# Mutations in a nanobody against a Nitrospiraceae DUF4398 protein

The starting design is a 126-residue nanobody (VHH) that sits against a mostly helical surface of its target, a DUF4398 domain-containing protein from Nitrospiraceae. All structures and binding effects here come from computation, not measurement.

Target sequence: MSQSVKRAQRNSHTGIYTVLCVWSFLMAGCQEPPIHQLQEARQAVEKAKREGAYTYAPDLYSLAESELTVGEEEFYNQSRKIFWARDYSMATRLMMLAQTDAHQALALAQDEKQKSSM

Starting design: QVQLQESGGGLVQAGGSLTLSCAVSGLSISKFSMGWFRQAPGKEREFVAAIAKNTGKTYYTDSVKGRFTISRDNAKNTVFLQMNSLKPEDTAVYYCAASLRHLGSGYDDPSDYLYWGQGTQVTVSS

Backbone model:
Amino acid sequence: MSQSVKRAQRNSHTGIYTVLCVWSFLMAGCQEPPIHQLQEARQAVEKAKREGAYTYAPDLYSLAESELTVGEEEFYNQSRKIFWARDYSMATRLMMLAQTDAHQALALAQDEKQKSSM
Amino acid sequence: QVQLQESGGGLVQAGGSLTLSCAVSGLSISKFSMGWFRQAPGKEREFVAAIAKNTGKTYYTDSVKGRFTISRDNAKNTVFLQMNSLKPEDTAVYYCAASLRHLGSGYDDPSDYLYWGQGTQVTVSS
């Protein structure tokens, strides 16, 4: 049985991750968690919200918020899987879409705010 | 993890009817506009029908208007395609797809759909 491997190898996690990563490369490949992309997407949506995008660009802001929400759910669902079964490609795609759409919503909101103040 | 699973395909005589189902897991279908596409052997995947999130507006390709009806049941988290007056040219693999867009001029564009099912075969014999 592999119980001694689980218990004894927890103190040497670097070796376990190296072996698991090599196995994943042979079958599906290793993927880095998209922490940076998630942070960027969250910041973009938050900034668009602060600048009034939910009022001045509601359809595009709503799309960006939905993309971020589903992207976060995909990220969470993959992070709960065993290391070599994870696939962050959809979460990353959604985070990038959310960031792009949030930047566009921000630009539209700033333009509409400027028109309103004239 | 969002997953789409089609069912209800099979062999049917021309003039017959089938109901396709698409069970969605991992997220509520209320968050998605849902579509059906089909692919016949040697042909490109083509749009069949869609239902927009929020509004529930439906869209159909011309060749199926009046014969096919798309619907959704949020309680079952399932989308349906009722296919009546089936013709041999309806023979194809039918795919369910999900989009986060509200649908507009791009309702028939596969690139707007993020999630896809594995497909179910529909064969209409003469």

Residues are numbered sequentially along each chain, not by an antibody scheme. In the binder's CDR3, Leu100 rests against target Ser66, Glu67 and Val70, and Arg101 lies against target Leu63. Tyr115, in the same loop, hydrogen-bonds to target Glu74 and leans on Met90. Leu27 in CDR1 also meets target Val70. From the framework, Gln1 hydrogen-bonds to target Lys81, and Val2 makes a backbone hydrogen bond with target Glu74.

1. The bottom line on Lys31Arg, in CDR1, is improved predicted binding. The lysine has no steady partner, whereas the arginine forms a salt bridge with target Glu73, probably because its longer reach and broad charged tip meet the carboxylate more easily. Elsewhere, binder Leu114 settles against target Leu94, and binder Leu27 leaves target Val70. This becomes the working design.

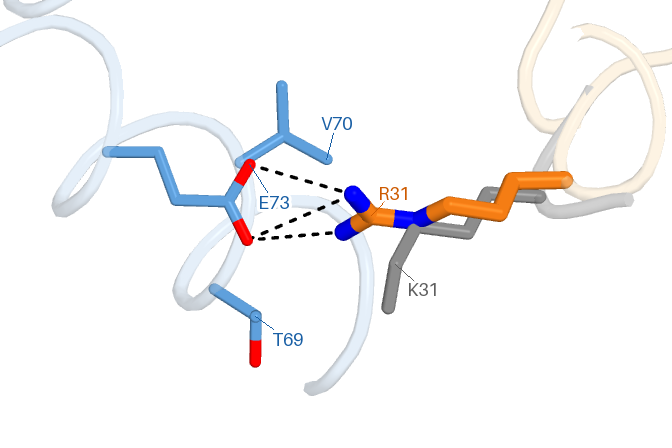
Lys31Arg beside target Thr69, Val70 and Glu73, with the old side chain in gray, the new one in orange and target residues in blue. Throughout, dashed lines are the polar contacts of just the one model drawn; some don't hold up in repeat predictions, and the text doesn't count them.

2. Binding is modelled for Arg31Asn, which hurts it severely. The salt bridge to target Glu73 needs a positive side chain, and with asparagine the binder has no reliable placement on the target. Since lysine and arginine both allow docking, a long, positively charged residue seems to matter here. The working design keeps Arg31.

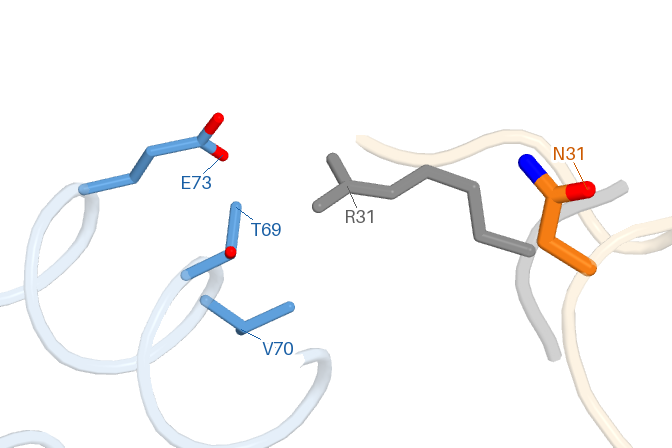
Arg31Asn beside target Thr69, Val70 and Glu73.

3. Applied together, Phe32Leu in CDR1 and Tyr113Asp in CDR3 are predicted to be highly detrimental to binding. Beforehand, Phe32 only grazes target Val70 and Tyr113 only grazes target Arg93. Afterwards, the binder cannot be placed with confidence. Such light contacts do not explain so large a loss. The aromatic rings may support the binder's own loops, but neither mutation can be singled out, and both are dropped.

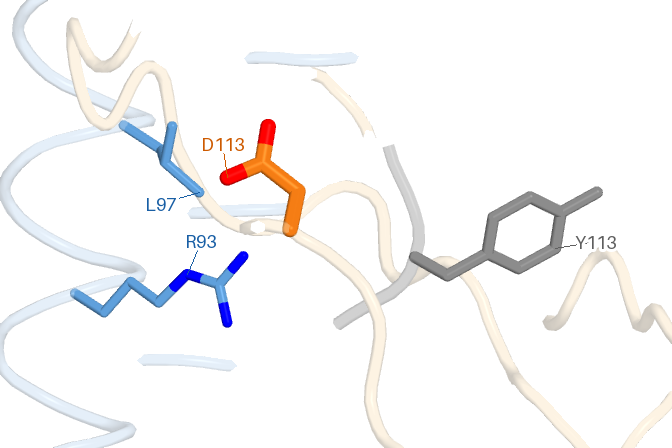
Tyr113Asp overlaid on the earlier design's pose, near target Arg93 and Leu97.

4. The Gly104Arg variant looks, in prediction, like a better binder than the working design. Glycine at this CDR3 position makes no lasting contact with the target, while arginine reaches target Asp59 and forms a salt bridge. The gain likely comes from giving another acidic group on the target a positive partner. Arg104 joins Arg31 in the working design.

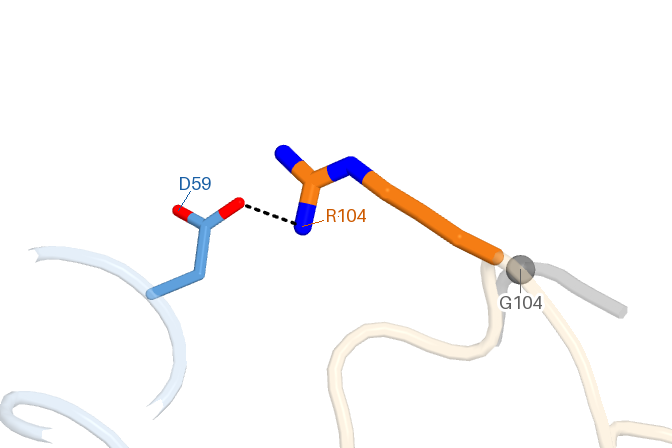
Gly104Arg beside target Asp59.

5. It would seem that His102Arg with Asp112Ile, both in CDR3, leaves predicted affinity higher. His102 merely brushes target Asp59 and Ser62, but Arg102 forms a salt bridge with the former and a hydrogen bond with the latter. Binder Arg104 also closes in against Asp59. Position 112 has no steady target contact before or after. The contacts point to Arg102, although removing a negative charge could also help against an acidic surface, and the effects are not separated. Both mutations are carried forward.

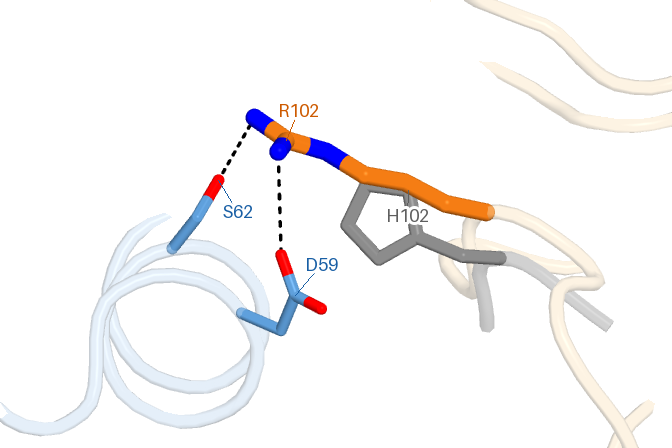
His102Arg beside target Asp59 and Ser62.

6. Following Leu100Gly, the nanobody is expected to bind far more weakly. Leucine fits against target Ser66, Glu67 and Val70 in the middle of the site, and with glycine no dependable binding arrangement emerges. Removing the side chain probably leaves a gap and may also loosen CDR3. Leu100 stays.

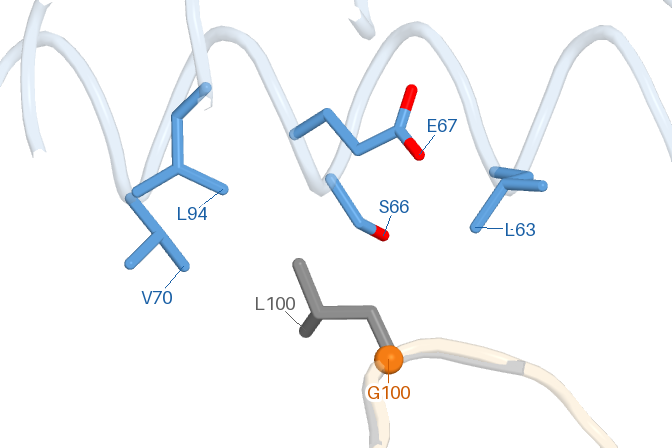
Leu100Gly overlaid on the earlier design's pose, near target Leu63, Ser66, Glu67, Val70 and Leu94.

7. For Leu100Tyr, the bottom line is much poorer predicted binding. Where leucine nestles against target Ser66, Glu67 and Val70, tyrosine leaves the binder's position uncertain. Its long, rigid ring may not fit the space, which together with the glycine result suggests a narrow tolerance for size. The working design is unchanged.

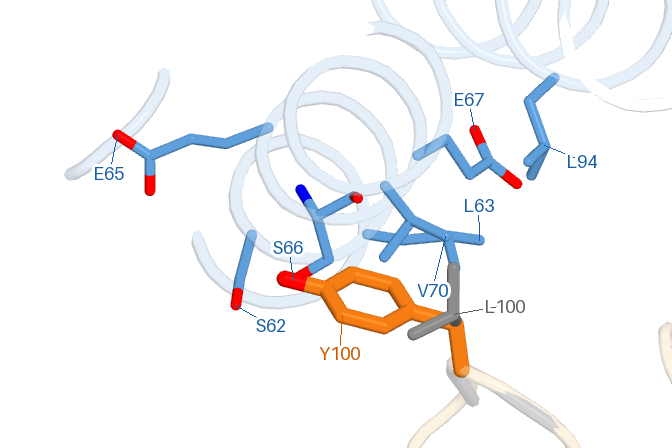
Leu100Tyr overlaid on the earlier design's pose, with target residues including Ser66, Glu67 and Val70.

8. Binding is computed for Lys53Glu in CDR2 with Tyr115Leu in CDR3, and the pair hurts it greatly. Lys53 just reaches target Ser66, while Glu53 has no steady contact. Leu115 still lies against target Met90 but cannot make tyrosine's hydrogen bond to Glu74. Binder Phe32, which by now rests on target Val70 in the working design, loses that contact. The missing hydrogen bond and a charge reversal near an acidic surface could both contribute. Neither mutation is kept.

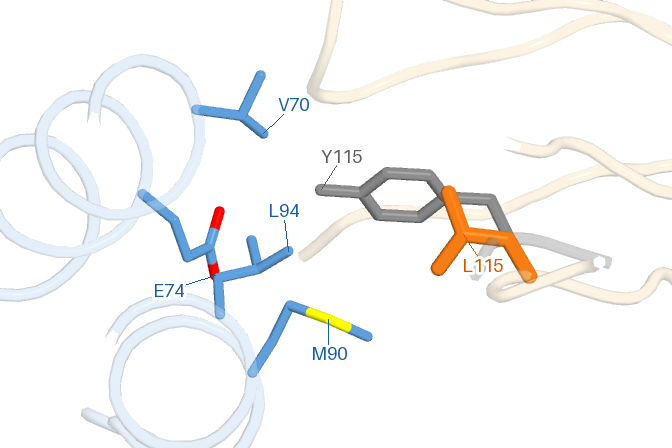
Tyr115Leu beside target Val70, Glu74, Met90 and Leu94.

9. Applied to the working design, Tyr113Ser and Leu114Tyr are predicted to be strongly detrimental. Position 113 trades a faint contact with target Arg93 for faint ones with Met90, Leu94 and Leu97. Position 114 gives up its packing against target Leu94 and only skims Met90. Binder Arg101 gains salt bridges to target Glu67 and Asp101, and binder Ser111 gains a backbone hydrogen bond with target Arg93. However, binder Arg102 loses its bonds to target Asp59 and Ser62, and Arg104 no longer presses against Asp59. CDR3 appears to shift, with the new contacts failing to repay those lost. The pair is discarded.

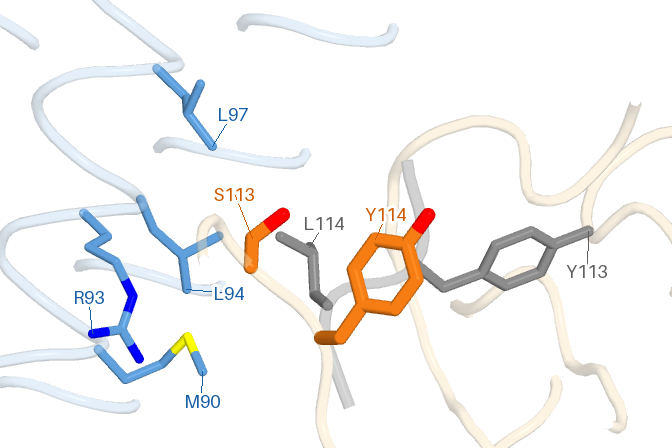
Tyr113Ser and Leu114Tyr beside target Met90, Arg93, Leu94 and Leu97.

10. The design with Arg31Tyr and Lys53Tyr looks, as modelled, like a far worse binder than the working design. Arg31 had a salt bridge with target Glu73 and Lys53 a marginal contact with target Ser66, whereas the variant finds no convincing position. This agrees with a need for positive charge at 31, though the mutation at 53 may share the blame. Arg31 and Lys53 remain.

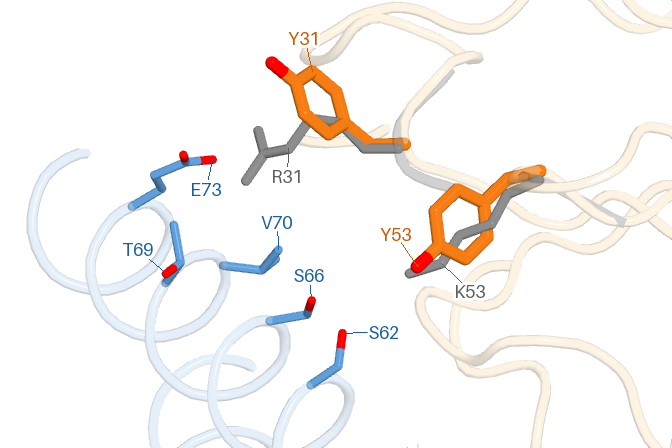
Arg31Tyr and Lys53Tyr overlaid on the earlier design's pose, near target Ser62, Ser66, Thr69, Val70 and Glu73.

11. Tyr113Asn would seem to leave computed affinity lower. Tyrosine's glancing contact with target Arg93 gives way to a backbone hydrogen bond, and binder Ser111 gains one with the same residue. Binder Tyr115 also draws up against target Glu74. Yet binder Arg102 loses its hydrogen bond to target Ser62, and Arg104 its packing against target Asp59. Tyr113 may therefore help hold CDR3 in a shape that serves those arginines, and it is retained.

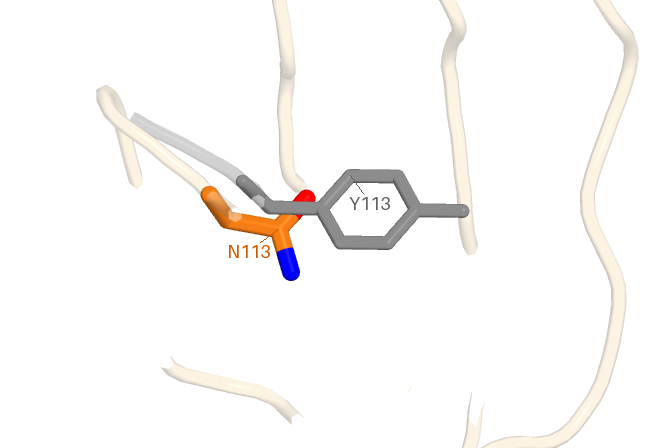
Tyr113Asn, with no target residue close enough to be drawn.

12. Following Leu114Val and Tyr115Asn, predicted binding is much weaker. Val114 keeps the contact with target Leu94 and adds a backbone hydrogen bond with Arg93. Asn115 loses the hydrogen bond to target Glu74 and hardly reaches Met90. Binder Gln1, Val2 and Leu27 pick up contacts with target Glu74, Met90 and Glu73, respectively, while binder Phe32 and Arg104 lose their packing against target Val70 and Asp59. Losing the tyrosine is a plausible cause, but this design does not isolate it. Neither mutation goes forward.

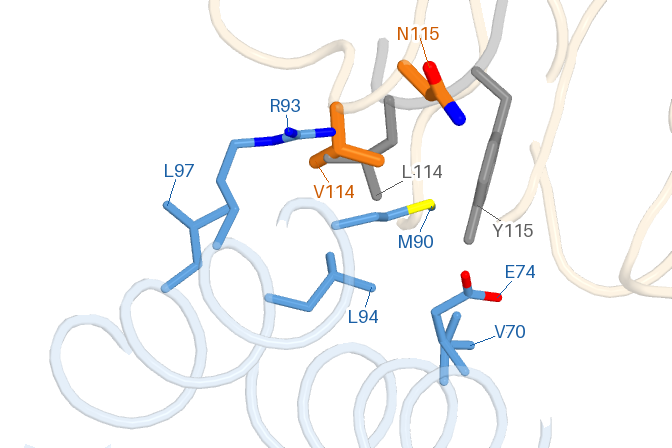
Leu114Val and Tyr115Asn beside target Val70, Glu74, Met90, Arg93, Leu94 and Leu97.

13. Arg101Gly comes down to far poorer predicted binding. Arginine lies against target Leu63, which glycine scarcely reaches. Binder Arg102 also loses its hydrogen bond to target Ser62, although binder Leu114 gains contact with target Met90 and Arg93. Arg101 has no salt bridge in the working design, so its value may lie in packing through its long side chain and in keeping the loop less flexible than glycine does. Arg101 stays.

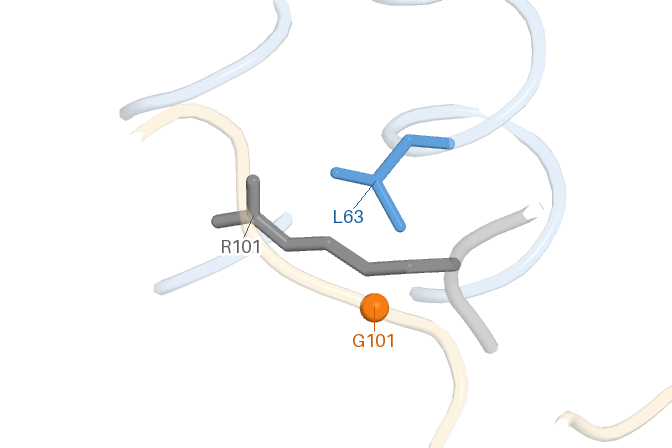
Arg101Gly beside target Leu63.

14. Binding is modelled for Leu114Phe, which hurts it badly. Leucine rests on target Leu94, while phenylalanine spreads across Met90, Arg93, Leu94 and Leu97. The contacts do not explain the loss. The ring may be awkward to accommodate, so that wider contact does not mean a better fit. The working design keeps Leu114.

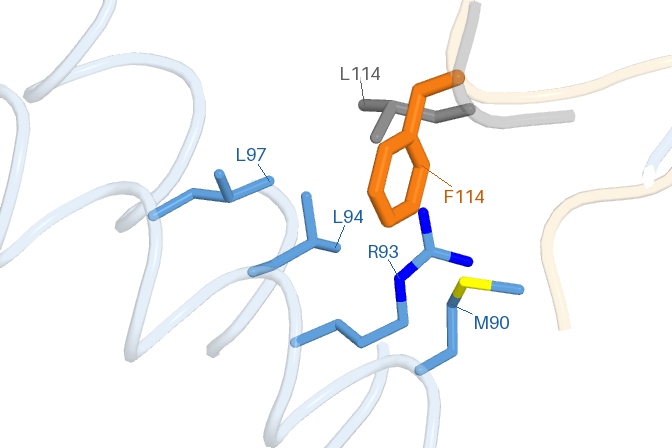
Leu114Phe beside target Met90, Arg93, Leu94 and Leu97.

15. In this binder, Leu100Phe is predicted to be very detrimental. The nanobody docks differently, with Phe100 against target Val70, Glu74 and Met90 instead of leucine's Ser66, Glu67 and Val70. As with tyrosine, the ring seems too bulky for the original site, so hydrophobicity alone is probably not enough. Leu100 is retained.

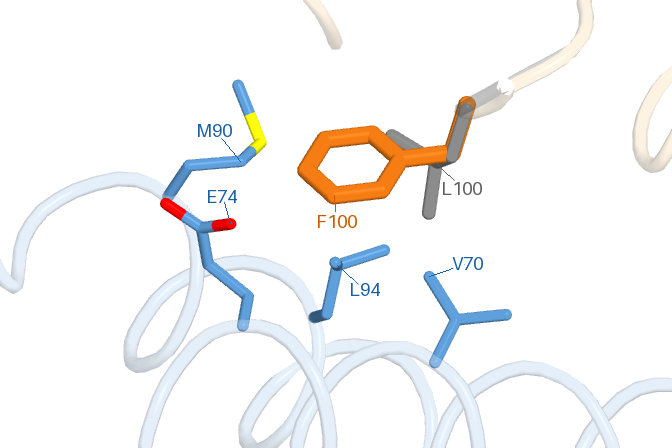
Leu100Phe, with the old binder overlaid on the new pose, near target Val70, Glu74, Met90 and Leu94.

16. It would seem that Tyr115Phe leaves predicted affinity lower. The ring still lies against target Met90, but without the hydroxyl the hydrogen bond to Glu74 disappears. Binder Leu27 replaces Phe32 against target Val70, binder Lys53 gains a hydrogen bond to target Ser66, and binder Leu114 reaches target Leu97. These gains apparently do not compensate, which suggests that the hydroxyl's bond is worth having. Tyr115 stays.

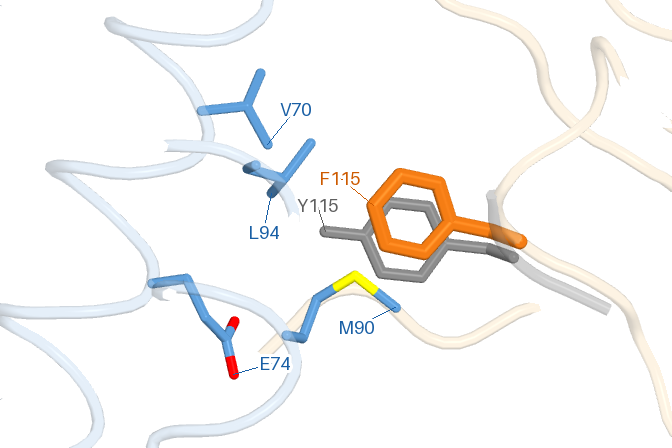
Tyr115Phe beside target Val70, Glu74, Met90 and Leu94.

The best design overall is design 5, which carries Lys31Arg, His102Arg, Gly104Arg and Asp112Ile. It is predicted to bind far better than the starting design, and its interface is modelled with confidence.

Final design: QVQLQESGGGLVQAGGSLTLSCAVSGLSISRFSMGWFRQAPGKEREFVAAIAKNTGKTYYTDSVKGRFTISRDNAKNTVFLQMNSLKPEDTAVYYCAASLRRLRSGYDDPSIYLYWGQGTQVTVSS

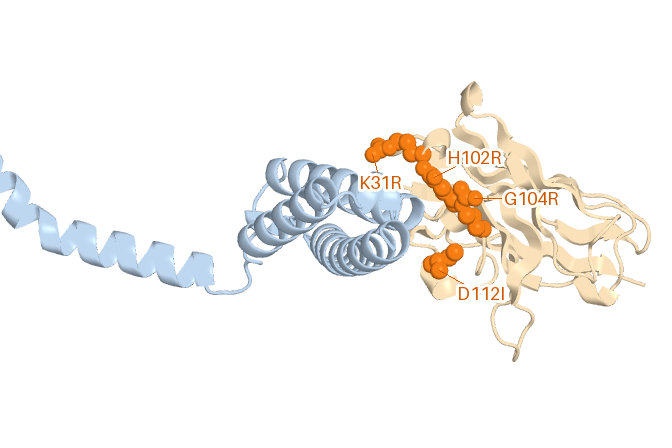
The whole final complex, with the target in pale blue, the binder in pale orange and side chains that differ from the start as orange spheres.

Against this target, the predictions favor arginines facing the acidic residues at either end of a closely fitted, largely nonpolar patch. At one end, binder Arg31 pairs with target Glu73. At the other, binder Arg102 and Arg104 engage target Asp59, and Arg102 also hydrogen-bonds to target Ser62.

Between them, the predictions favor a medium-sized aliphatic side chain at binder position 100, where leucine fits target Ser66, Glu67 and Val70, and a long one at 101, where arginine covers target Leu63. Binder Phe32 and Leu114 supply nonpolar contact with target Val70 and Leu94. Tyrosine is preferred at 115, offering a ring to target Met90 and a hydroxyl to Glu74. Binder Tyr113 is best kept despite its scant contact, possibly because it shapes the loop.

The predictions argue against neutral replacements at binder position 31, glycine at 100 or 101, aromatic rings at 100 or 114, and loss of the hydroxyl at 115. They also disfavor mutations that gain contacts elsewhere while loosening the arginines' hold on target Asp59 and Ser62.